A surface that mixes positive and negative charges with scattered nonpolar side chains poses an awkward problem: a binder must make up for the water it strips from each polar group while keeping like charges apart. The target here, a TNase-like domain-containing protein, presents such a site, built mostly from strands and loops. The binder is a helical minibinder of 68 residues. All structures and changes in binding described here are computational predictions, not experimental observations.

Target sequence: MPERVQAVAVRQVVDGDTLRLSDGRSVRLIGINAPEIGRKGRPSEPYAEAAKKRLQALVKASDGRVGLVPGVEPKDKYGRILAHIYGRTGNNLEAQLLSEGLGYQVAIAPNVQLSGCQQQAEQQARKARAGLWRQSPVTP

Starting binder sequence: SRIARMERRLRELEPQMFDAELELNSAIKALQRSDISARRAEREAHRRLSEAQSEYQSLLAEYERALQ

Computed backbone of the complex, before any changes:
């Protein structure tokens, strides 16, 4: 983890872009929209469960802890922490999921500081036809 | 005991928080998607209006000079 980033304990991975910390705070990962987990009889979107499971594995590989770097706007009006998260080796977990085709890159001002590298991670997944990009019927 | 009751209530709240978290995140993403689409349409409409106004004003000035 980056030297100035405090490691926080993760209680639950909610989906591919949302965590709950052991102190009860909710974290929304900046720069990624994971496919939706199914609810109320609705099936999960393709790769939604895979994105959740992959994030669970990444958090476990980081001993159940992640580094948080809050965005320029560090909380939304619902009290969720808006942050980039990092594993113990300093890797950005949003970019990891994007590079594997397990989410869509999004850039919502003012929290756009990593949008360039996250866009590159998504483009790597598209080029490799990974995950969400496996069955693209239209070539650029 | 009081501690045991608190522990049971905390465990009951976890699935409720999970469900609410999923619902909230889905709703927020839907609102952001709608807002992005509306902002995109607004920018495009403004661009088209600005281009038409500029052309109209230029042509009107030329037309008025030609009438003299």
């Amino acid at each position: 983890m980056p030297e100035r980033v405090q490691a926080v304990a993760v209680r639950q991975v909610v989906d591919g872009d949302t965590l709950r910390l052991s102190d009860g705070r909710s974290v929304r990962l900046i720069g990624i929209n994971a496919p939706e987990i199914g609810r109320k009889g609705r099936p999960s979107e393709p790769y939604a469960e895979a994105a959740k499971k992959r994030l669970q594995a990444l958090v476990k590989a980081s001993d159940g802890r992640v580094g948080l770097v809050p965005g320029v706007e560090p909380k939304d009006k619902y009290g969720r922490i808006l942050a980039h998260i990092y594993g113990r080796t300093g890797n950005n977990l949003e970019a990891q999921l994007l590079s594997e085709g397990l989410g869509y890159q999004v850039a919502i001002a003012p929290n756009v500081q990593l949008s360039g590298c996250q866009q590159q991670a998504e483009q790597q997944a598209r080029k490799a036809r990974a995950g969400l990009w496996r069955q693209s019927p239209v070539t650029p | 005991s009081r501690i045991a009751r608190m522990e049971r209530r905390l465990r009951e709240l976890e699935p409720q928080m999970f469900d609410a978290e999923l619902e909230l995140n889905s709703a927020i993403k839907a609102l952001q998607r709608s807002d992005i689409s509306a902002r995109r349409a607004e920018r495009e409409a403004h661009r088209r209006l600005s281009e038409a106004q500029s052309e109209y004003q230029s042509l009107l000035a030329e037309y008025e000079r030609a009438l003299q």

Each trial is made from the best design so far, called the parent sequence, and judged against it.

Trial 1 combines Met17Trp and Ser26His in the binder's first helix. Met17 rests against target Arg20, while binder Ser26 grazes target Glu36. The pair is predicted to be harmful. The variant has no reliably placed complex, so there are no new contacts to read. Either larger ring might crowd the interface, but their effects cannot be separated here.

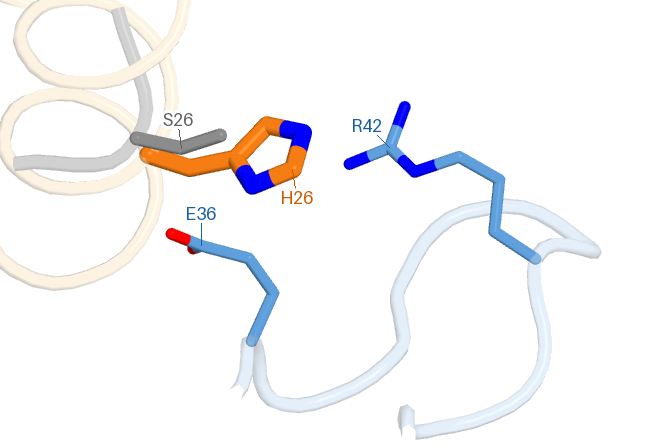
Binder edit Ser26His near target Glu36 and Arg42, with the old side chain gray, the new one orange and target residues blue. Only one of the repeated predictions is pictured each time, with dashes for its possible hydrogen bonds; only those that persist from model to model count as bonds in the text.

Trial 2 makes Lys29His, further along that helix. The lysine forms salt bridges with target Asp17 and Glu36, lies against Asn33 and hydrogen bonds to the backbone of Ala34. The predicted effect is negative, and no convincing bound arrangement emerges. Histidine is shorter and mostly uncharged at neutral pH, so it probably cannot serve this acidic cluster.

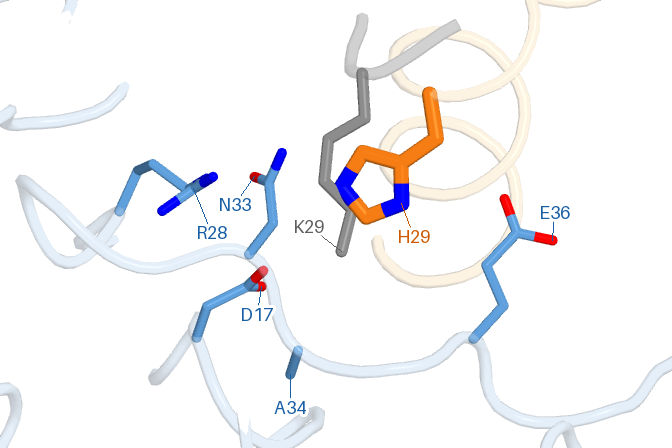
Lys29His among target Asp17, Asn33, Ala34 and Glu36.

Trial 3, Phe18Ala, removes a first-helix ring that covers target Gln12 and Val14. The edit is predicted to be neutral and is not kept. Alanine only brushes those residues and target Arg20, while binder Glu21 settles against target Ser26, and binder Lys29 and Arg48 approach target arginines. The ring apparently contributes little on balance: a visible contact need not be an important one.

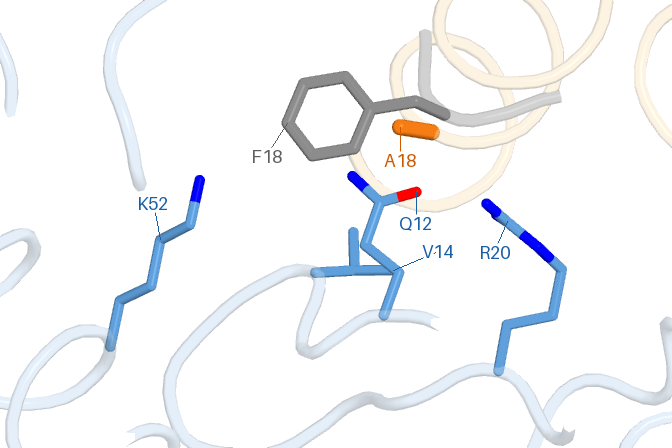
Phe18Ala beside target Gln12, Val14 and Arg20.

Trial 4, Glu14Lys, reverses the charge of a first-helix residue that forms a salt bridge with target Arg11. This is predicted to be deleterious, and the binder's placement becomes uncertain. The likely cause is that attraction to the arginine turns into repulsion.

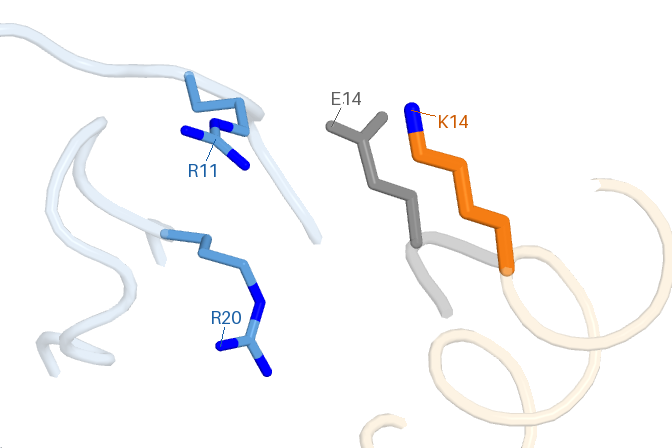
Glu14Lys with target Arg11 and Arg20.

Trial 5 pairs Glu21Met with Leu31Ile, both in the first helix. Glu21 touches target Val14 and Thr18 and hydrogen bonds to target Ser26, whereas Leu31 has no lasting contact. Together the edits are predicted to be harmful, leaving no dependable binding geometry. Methionine cannot reproduce a carboxylate's polar interactions, which makes it a suspect, though the isoleucine may also contribute.

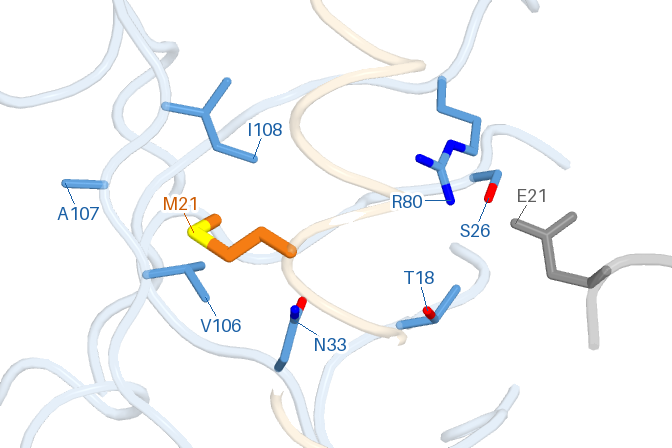
The Glu21Met variant laid onto the earlier design's pose, with target residues including Thr18 and Ser26.

Trial 6, Lys29Asn, returns to the lysine that bridges target Asp17 and Glu36. The predicted effect is negative, with no trustworthy complex to inspect. Asparagine can donate hydrogen bonds, so polarity without length or charge seems insufficient.

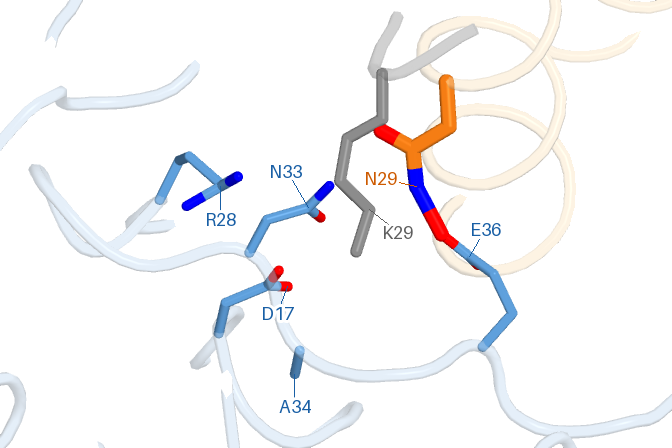
Lys29Asn near target Asp17, Asn33, Ala34 and Glu36.

Trial 7, Lys29Tyr, offers the same target acids an aromatic side chain in place of the lysine. It is predicted to be deleterious, and again the binder cannot be placed with certainty. Tyrosine has reach but no positive charge, a shortcoming that plausibly unites all three replacements.

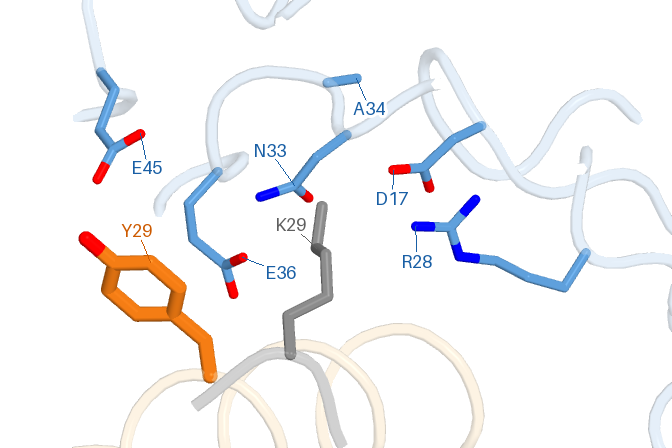
Lys29Tyr with target Asp17, Asn33, Glu36 and Glu45.

Trial 8 makes Ala52Leu in the second helix, where the alanine has no sustained contact with the target. The edit is predicted to be strongly beneficial and enters the parent sequence. Leucine does not engage the target either, but neighbouring binder Gln53 gains hydrogen bonds to target Ser26 and the backbone of Gly24. Meanwhile binder Asn25 loses its hydrogen bond to target Arg28, binder Lys29 nears that arginine, and binder Gln32 leaves target Ile108. Leucine may improve packing between the binder's helices, though these mixed contact changes do not explain so large a gain.

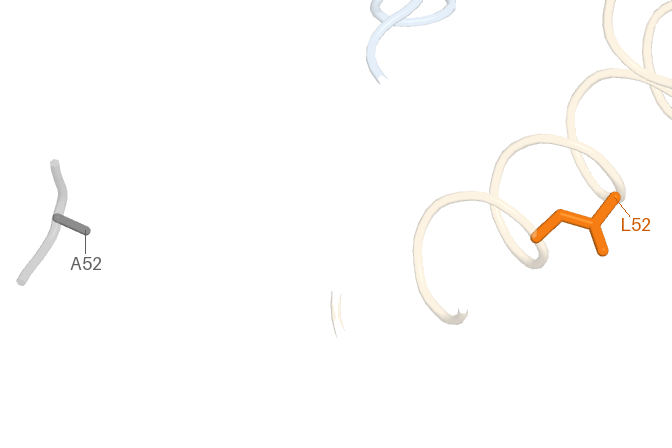
Ala52Leu, with the old binder laid onto the new pose and no target residue near enough to draw.

Trial 9, Glu14Asp, shortens the acid paired with target Arg11. The predicted effect is positive, and the edit is carried forward. Aspartate keeps that salt bridge and also pairs with target Arg20. Read alongside Glu14Lys, this suggests that the position needs negative charge and that the shorter chain places it better between the arginines.

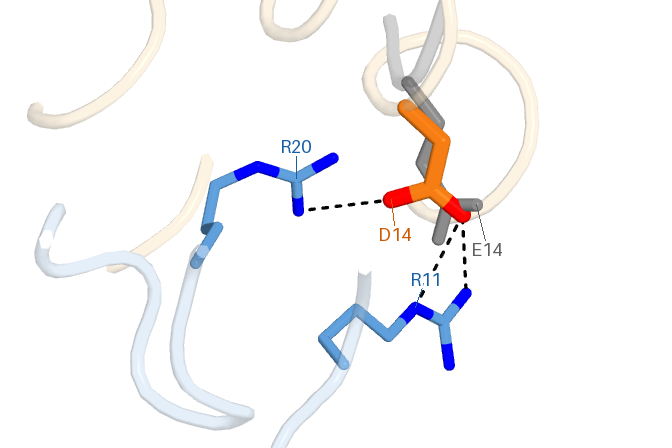
Glu14Asp beside target Arg11 and Arg20.

Trial 10 combines Leu22Ile in the first helix with Tyr56Phe in the second. Leu22 nestles against target Val14, Asp15, Ile37 and Arg39, and Tyr56 lies over target Asp23 and Gly24. The pair is predicted to be helpful, so both join the parent sequence. Isoleucine retains the same partners, phenylalanine adds target Arg11, and binder Asp14 now also presses against that arginine. Different branching may fit better, or removing the hydroxyl may let the ring settle closer, but neither edit can be credited alone.

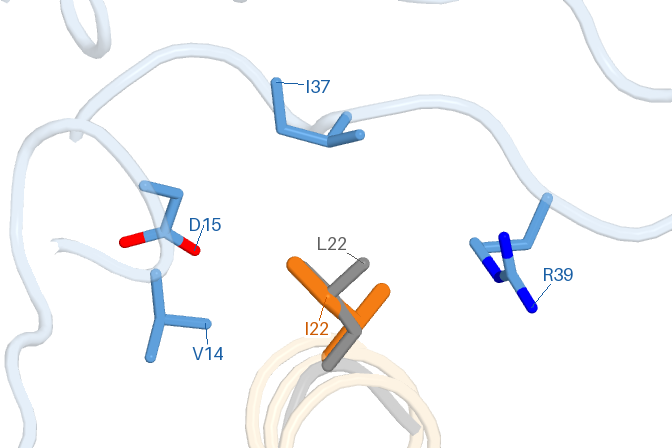
Leu22Ile among target Val14, Asp15, Ile37 and Arg39.

Trial 11 introduces Leu10Gln and Leu60Pro, one in each helix. Leu10 skims target Arg11, and Leu60 lightly meets target Ser22 and Asp23. The combination is predicted to be deleterious. Glutamine preserves the faint contact, while proline has no regular partner. Because proline lacks the backbone hydrogen needed for helical bonding, a disturbed second helix is plausible, although this trial does not isolate it.

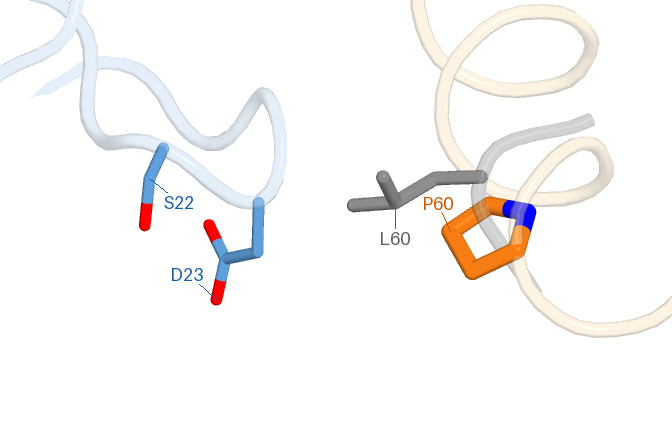
Leu60Pro near target Ser22 and Asp23.

Trial 12 makes Glu21Gln. In the current parent sequence, Glu21 lies against target Val14 and Arg20, forms a salt bridge with that arginine and hydrogen bonds to target Ser26. The edit is predicted to be harmful. Glutamine keeps the valine and serine contacts and touches target Thr18, but loses Arg20; binder Asn25 also loses its hydrogen bond to target Asp17. Since the amide is nearly the same size as the acid, the missing charge is the likely cause.

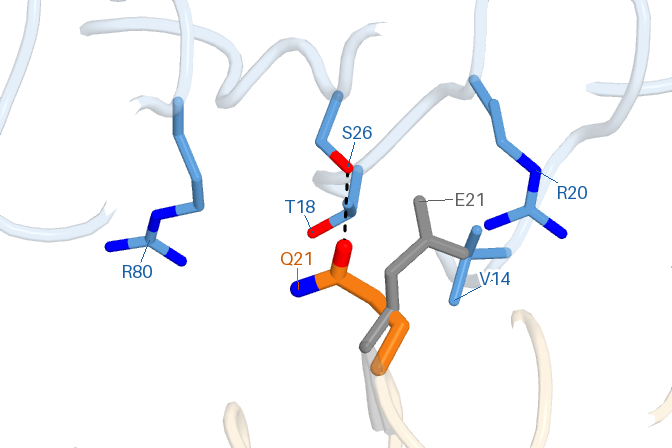
Glu21Gln with target Val14, Thr18, Arg20 and Ser26.

Trial 13 tests Met17Trp alone, replacing the methionine that rests on target Arg20. Its predicted effect is negative. Tryptophan reaches target Arg20 and Gly24, and binder Arg33 gains a salt bridge with target Glu36. However, binder Glu21 loses its hold on Arg20, and binder Asp14 no longer presses against target Arg11. The bulky ring seems to disrupt more than it adds, consistent with trial 1.

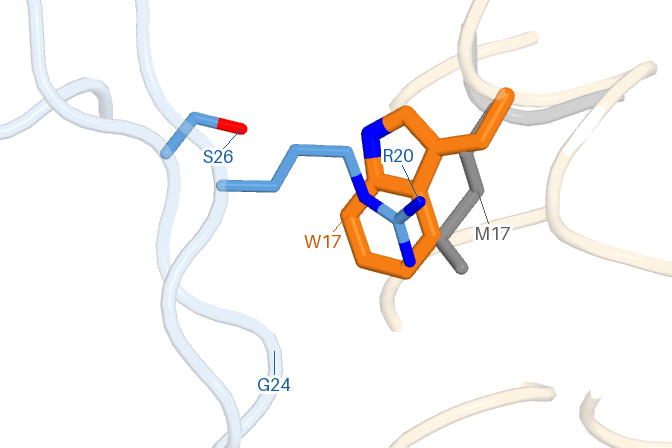
Met17Trp beside target Arg20, Gly24 and Ser26.

Trial 14, Leu24Val, alters a first-helix residue that leans on target Tyr78. It is predicted to be very harmful. Valine loses the tyrosine and only grazes target Arg80, while binder Gln53 loses its hydrogen bond to target Gly24. Valine is probably too short to cover the aromatic ring, and its branching next to the backbone is less suited to a helix.

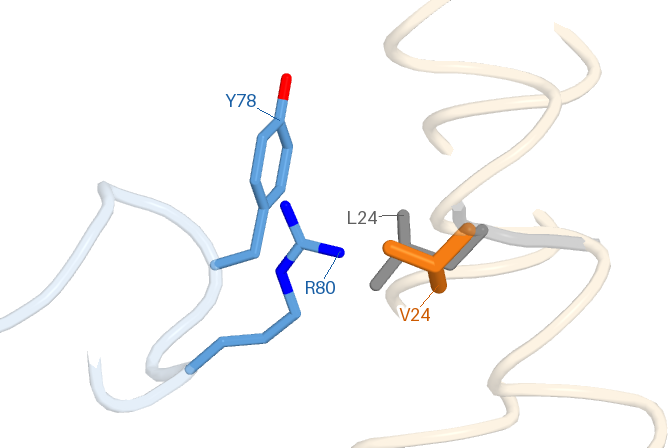
Leu24Val with target Tyr78 and Arg80.

Trial 15 couples Glu21Gln with Glu42Leu. Glu21 pairs with target Arg20, while Glu42, in the second helix, both touches and hydrogen bonds to target Tyr78. The predicted effect is strongly negative. The binder shifts on the target, and neither new residue maintains a contact. As Glu21Gln alone is less damaging, Glu42Leu appears to add harm in this setting, perhaps because a leucine side chain cannot hydrogen bond to the tyrosine.

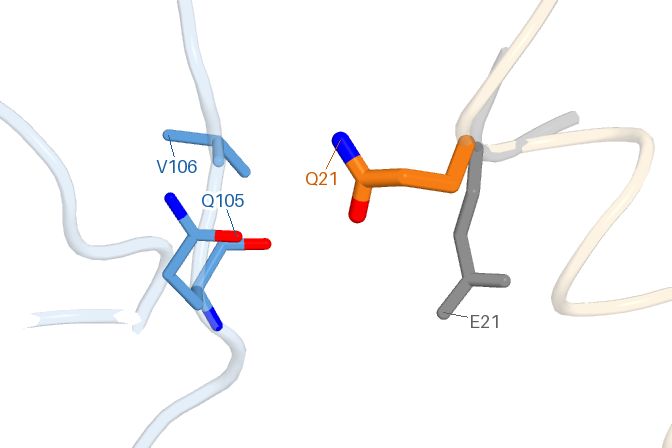
Glu21Gln, with the old binder laid onto the new pose and target Gln105 and Val106 drawn.

Trial 16 makes Glu23Lys in the first helix and Leu49Gln in the second. Glu23 now only brushes target Arg39 and Lys40, and Leu49 just reaches target Ser26. The pair is predicted to be highly deleterious. The lysine lies against the similarly charged Arg39, and the glutamine skims target Tyr78. Binder Glu21 also loses its salt bridge, and binder Gln53 its hydrogen bond to target Ser26. Repulsion is a reasonable explanation, but losing the leucine could also loosen the binder's own packing.

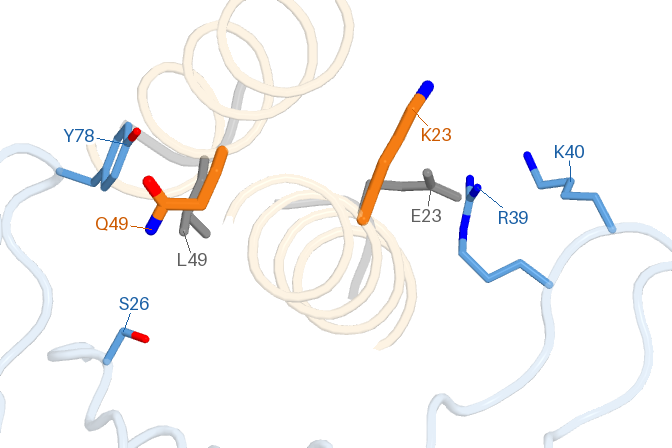
Glu23Lys and Leu49Gln with target Ser26, Arg39, Lys40 and Tyr78.

Trial 17, Leu60His, revisits the leucine in light contact with target Ser22 and Asp23. The edit is predicted to be harmless, but with no clear gain the parent sequence stands. Histidine hydrogen bonds to the serine's backbone and rests on the aspartate. At this edge of the interface, such contacts may merely replace interactions with water.

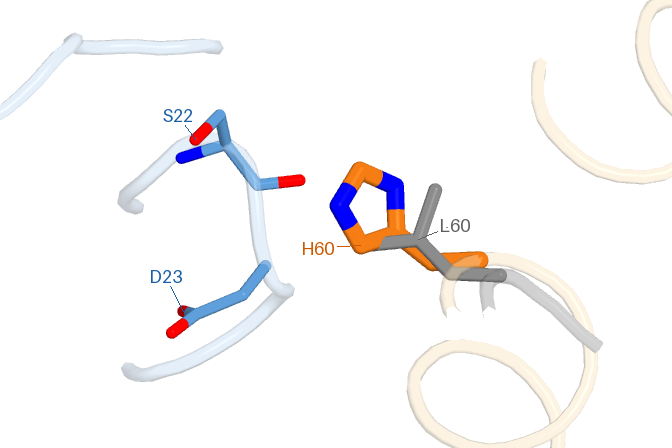
Leu60His beside target Ser22 and Asp23.

Trial 18 combines Leu10Ala and Asp19Tyr in the first helix. Leu10 has marginal contact with target Arg11, while Asp19 forms a salt bridge with target Arg39. The predicted effect is large and negative. Alanine still grazes Arg11, but tyrosine finds no stable partner, and binder Glu21 parts from target Arg20. Lost charge pairing is the likeliest reading, although a contribution from Leu10Ala cannot be excluded.

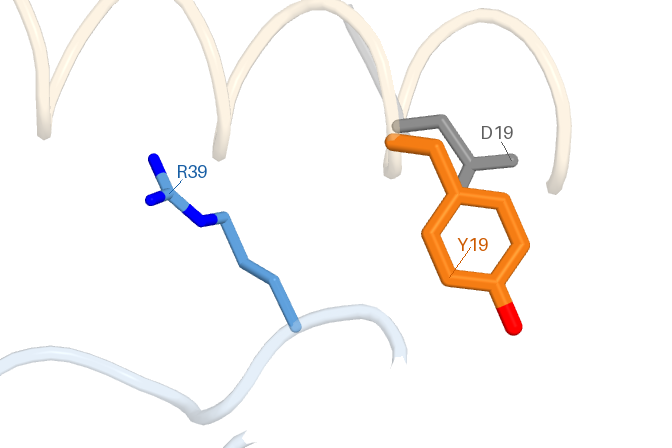
Asp19Tyr near target Arg39.

Trial 19, Phe56Val, replaces the ring lying across target Arg11, Asp23 and Gly24. It is predicted to be deleterious and is not retained. Valine makes only glancing contact with Gly24, binder Gln53 loses its hydrogen bonds to the target, and binder Asp14 sits less snugly against Arg11. The broad ring probably both covers this patch and steadies its neighbours.

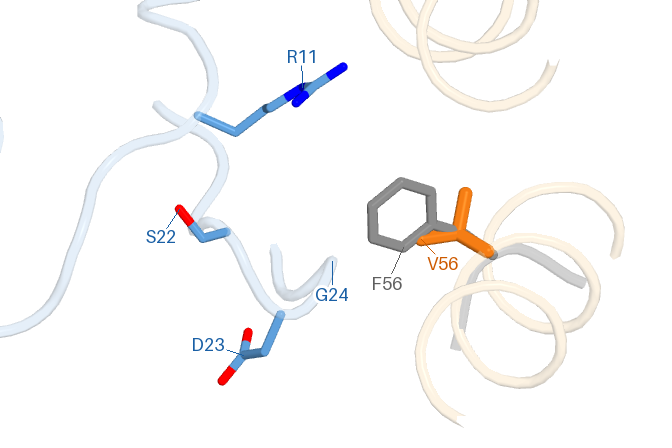
Phe56Val with target Arg11, Ser22, Asp23 and Gly24.

The best design overall comes from trial 10 and carries Glu14Asp, Leu22Ile, Ala52Leu and Tyr56Phe. Together these edits are predicted to be strongly beneficial relative to the start, and the interface is modelled with confidence.

Final binder sequence: SRIARMERRLRELDPQMFDAEIELNSAIKALQRSDISARRAEREAHRRLSELQSEFQSLLAEYERALQ

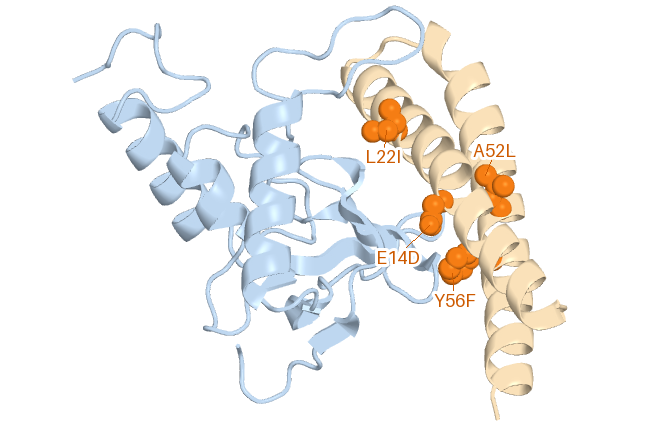
The whole final complex, with the target pale blue, the binder pale orange and side chains that differ from the start as orange spheres.

The predictions favor a binder whose first helix matches the target's charges locally. Acids suit binder positions 14 and 21, facing target Arg11 and Arg20, with aspartate preferred at 14. Paired edits tentatively support acids at binder positions 19 and 23, near target Arg39. Binder position 29 favors lysine, reaching target Asp17 and the backbone of Ala34. Binder Asn25 hydrogen bonds to target Asp15, Asp17, Thr18 and Arg80, although no edit tests it.

Around these polar contacts, the favored binder has a flexible methionine at 17, an aliphatic residue at 22 and a leucine at 24 long enough to reach target Tyr78. Binder Ile28, Glu42 and His46 also meet that tyrosine. On the second helix, the predictions favor leucine at 52 despite its lack of target contact, beside the hydrogen-bonding Gln53, and an aromatic ring at 56. Binder positions 18 and 60 tolerate alanine and histidine, respectively. The predictions argue against lysines facing the target's arginines, neutral replacements at 21 or 29, tryptophan at 17, shortening to valine at 24 or 56, and probably proline within a helix.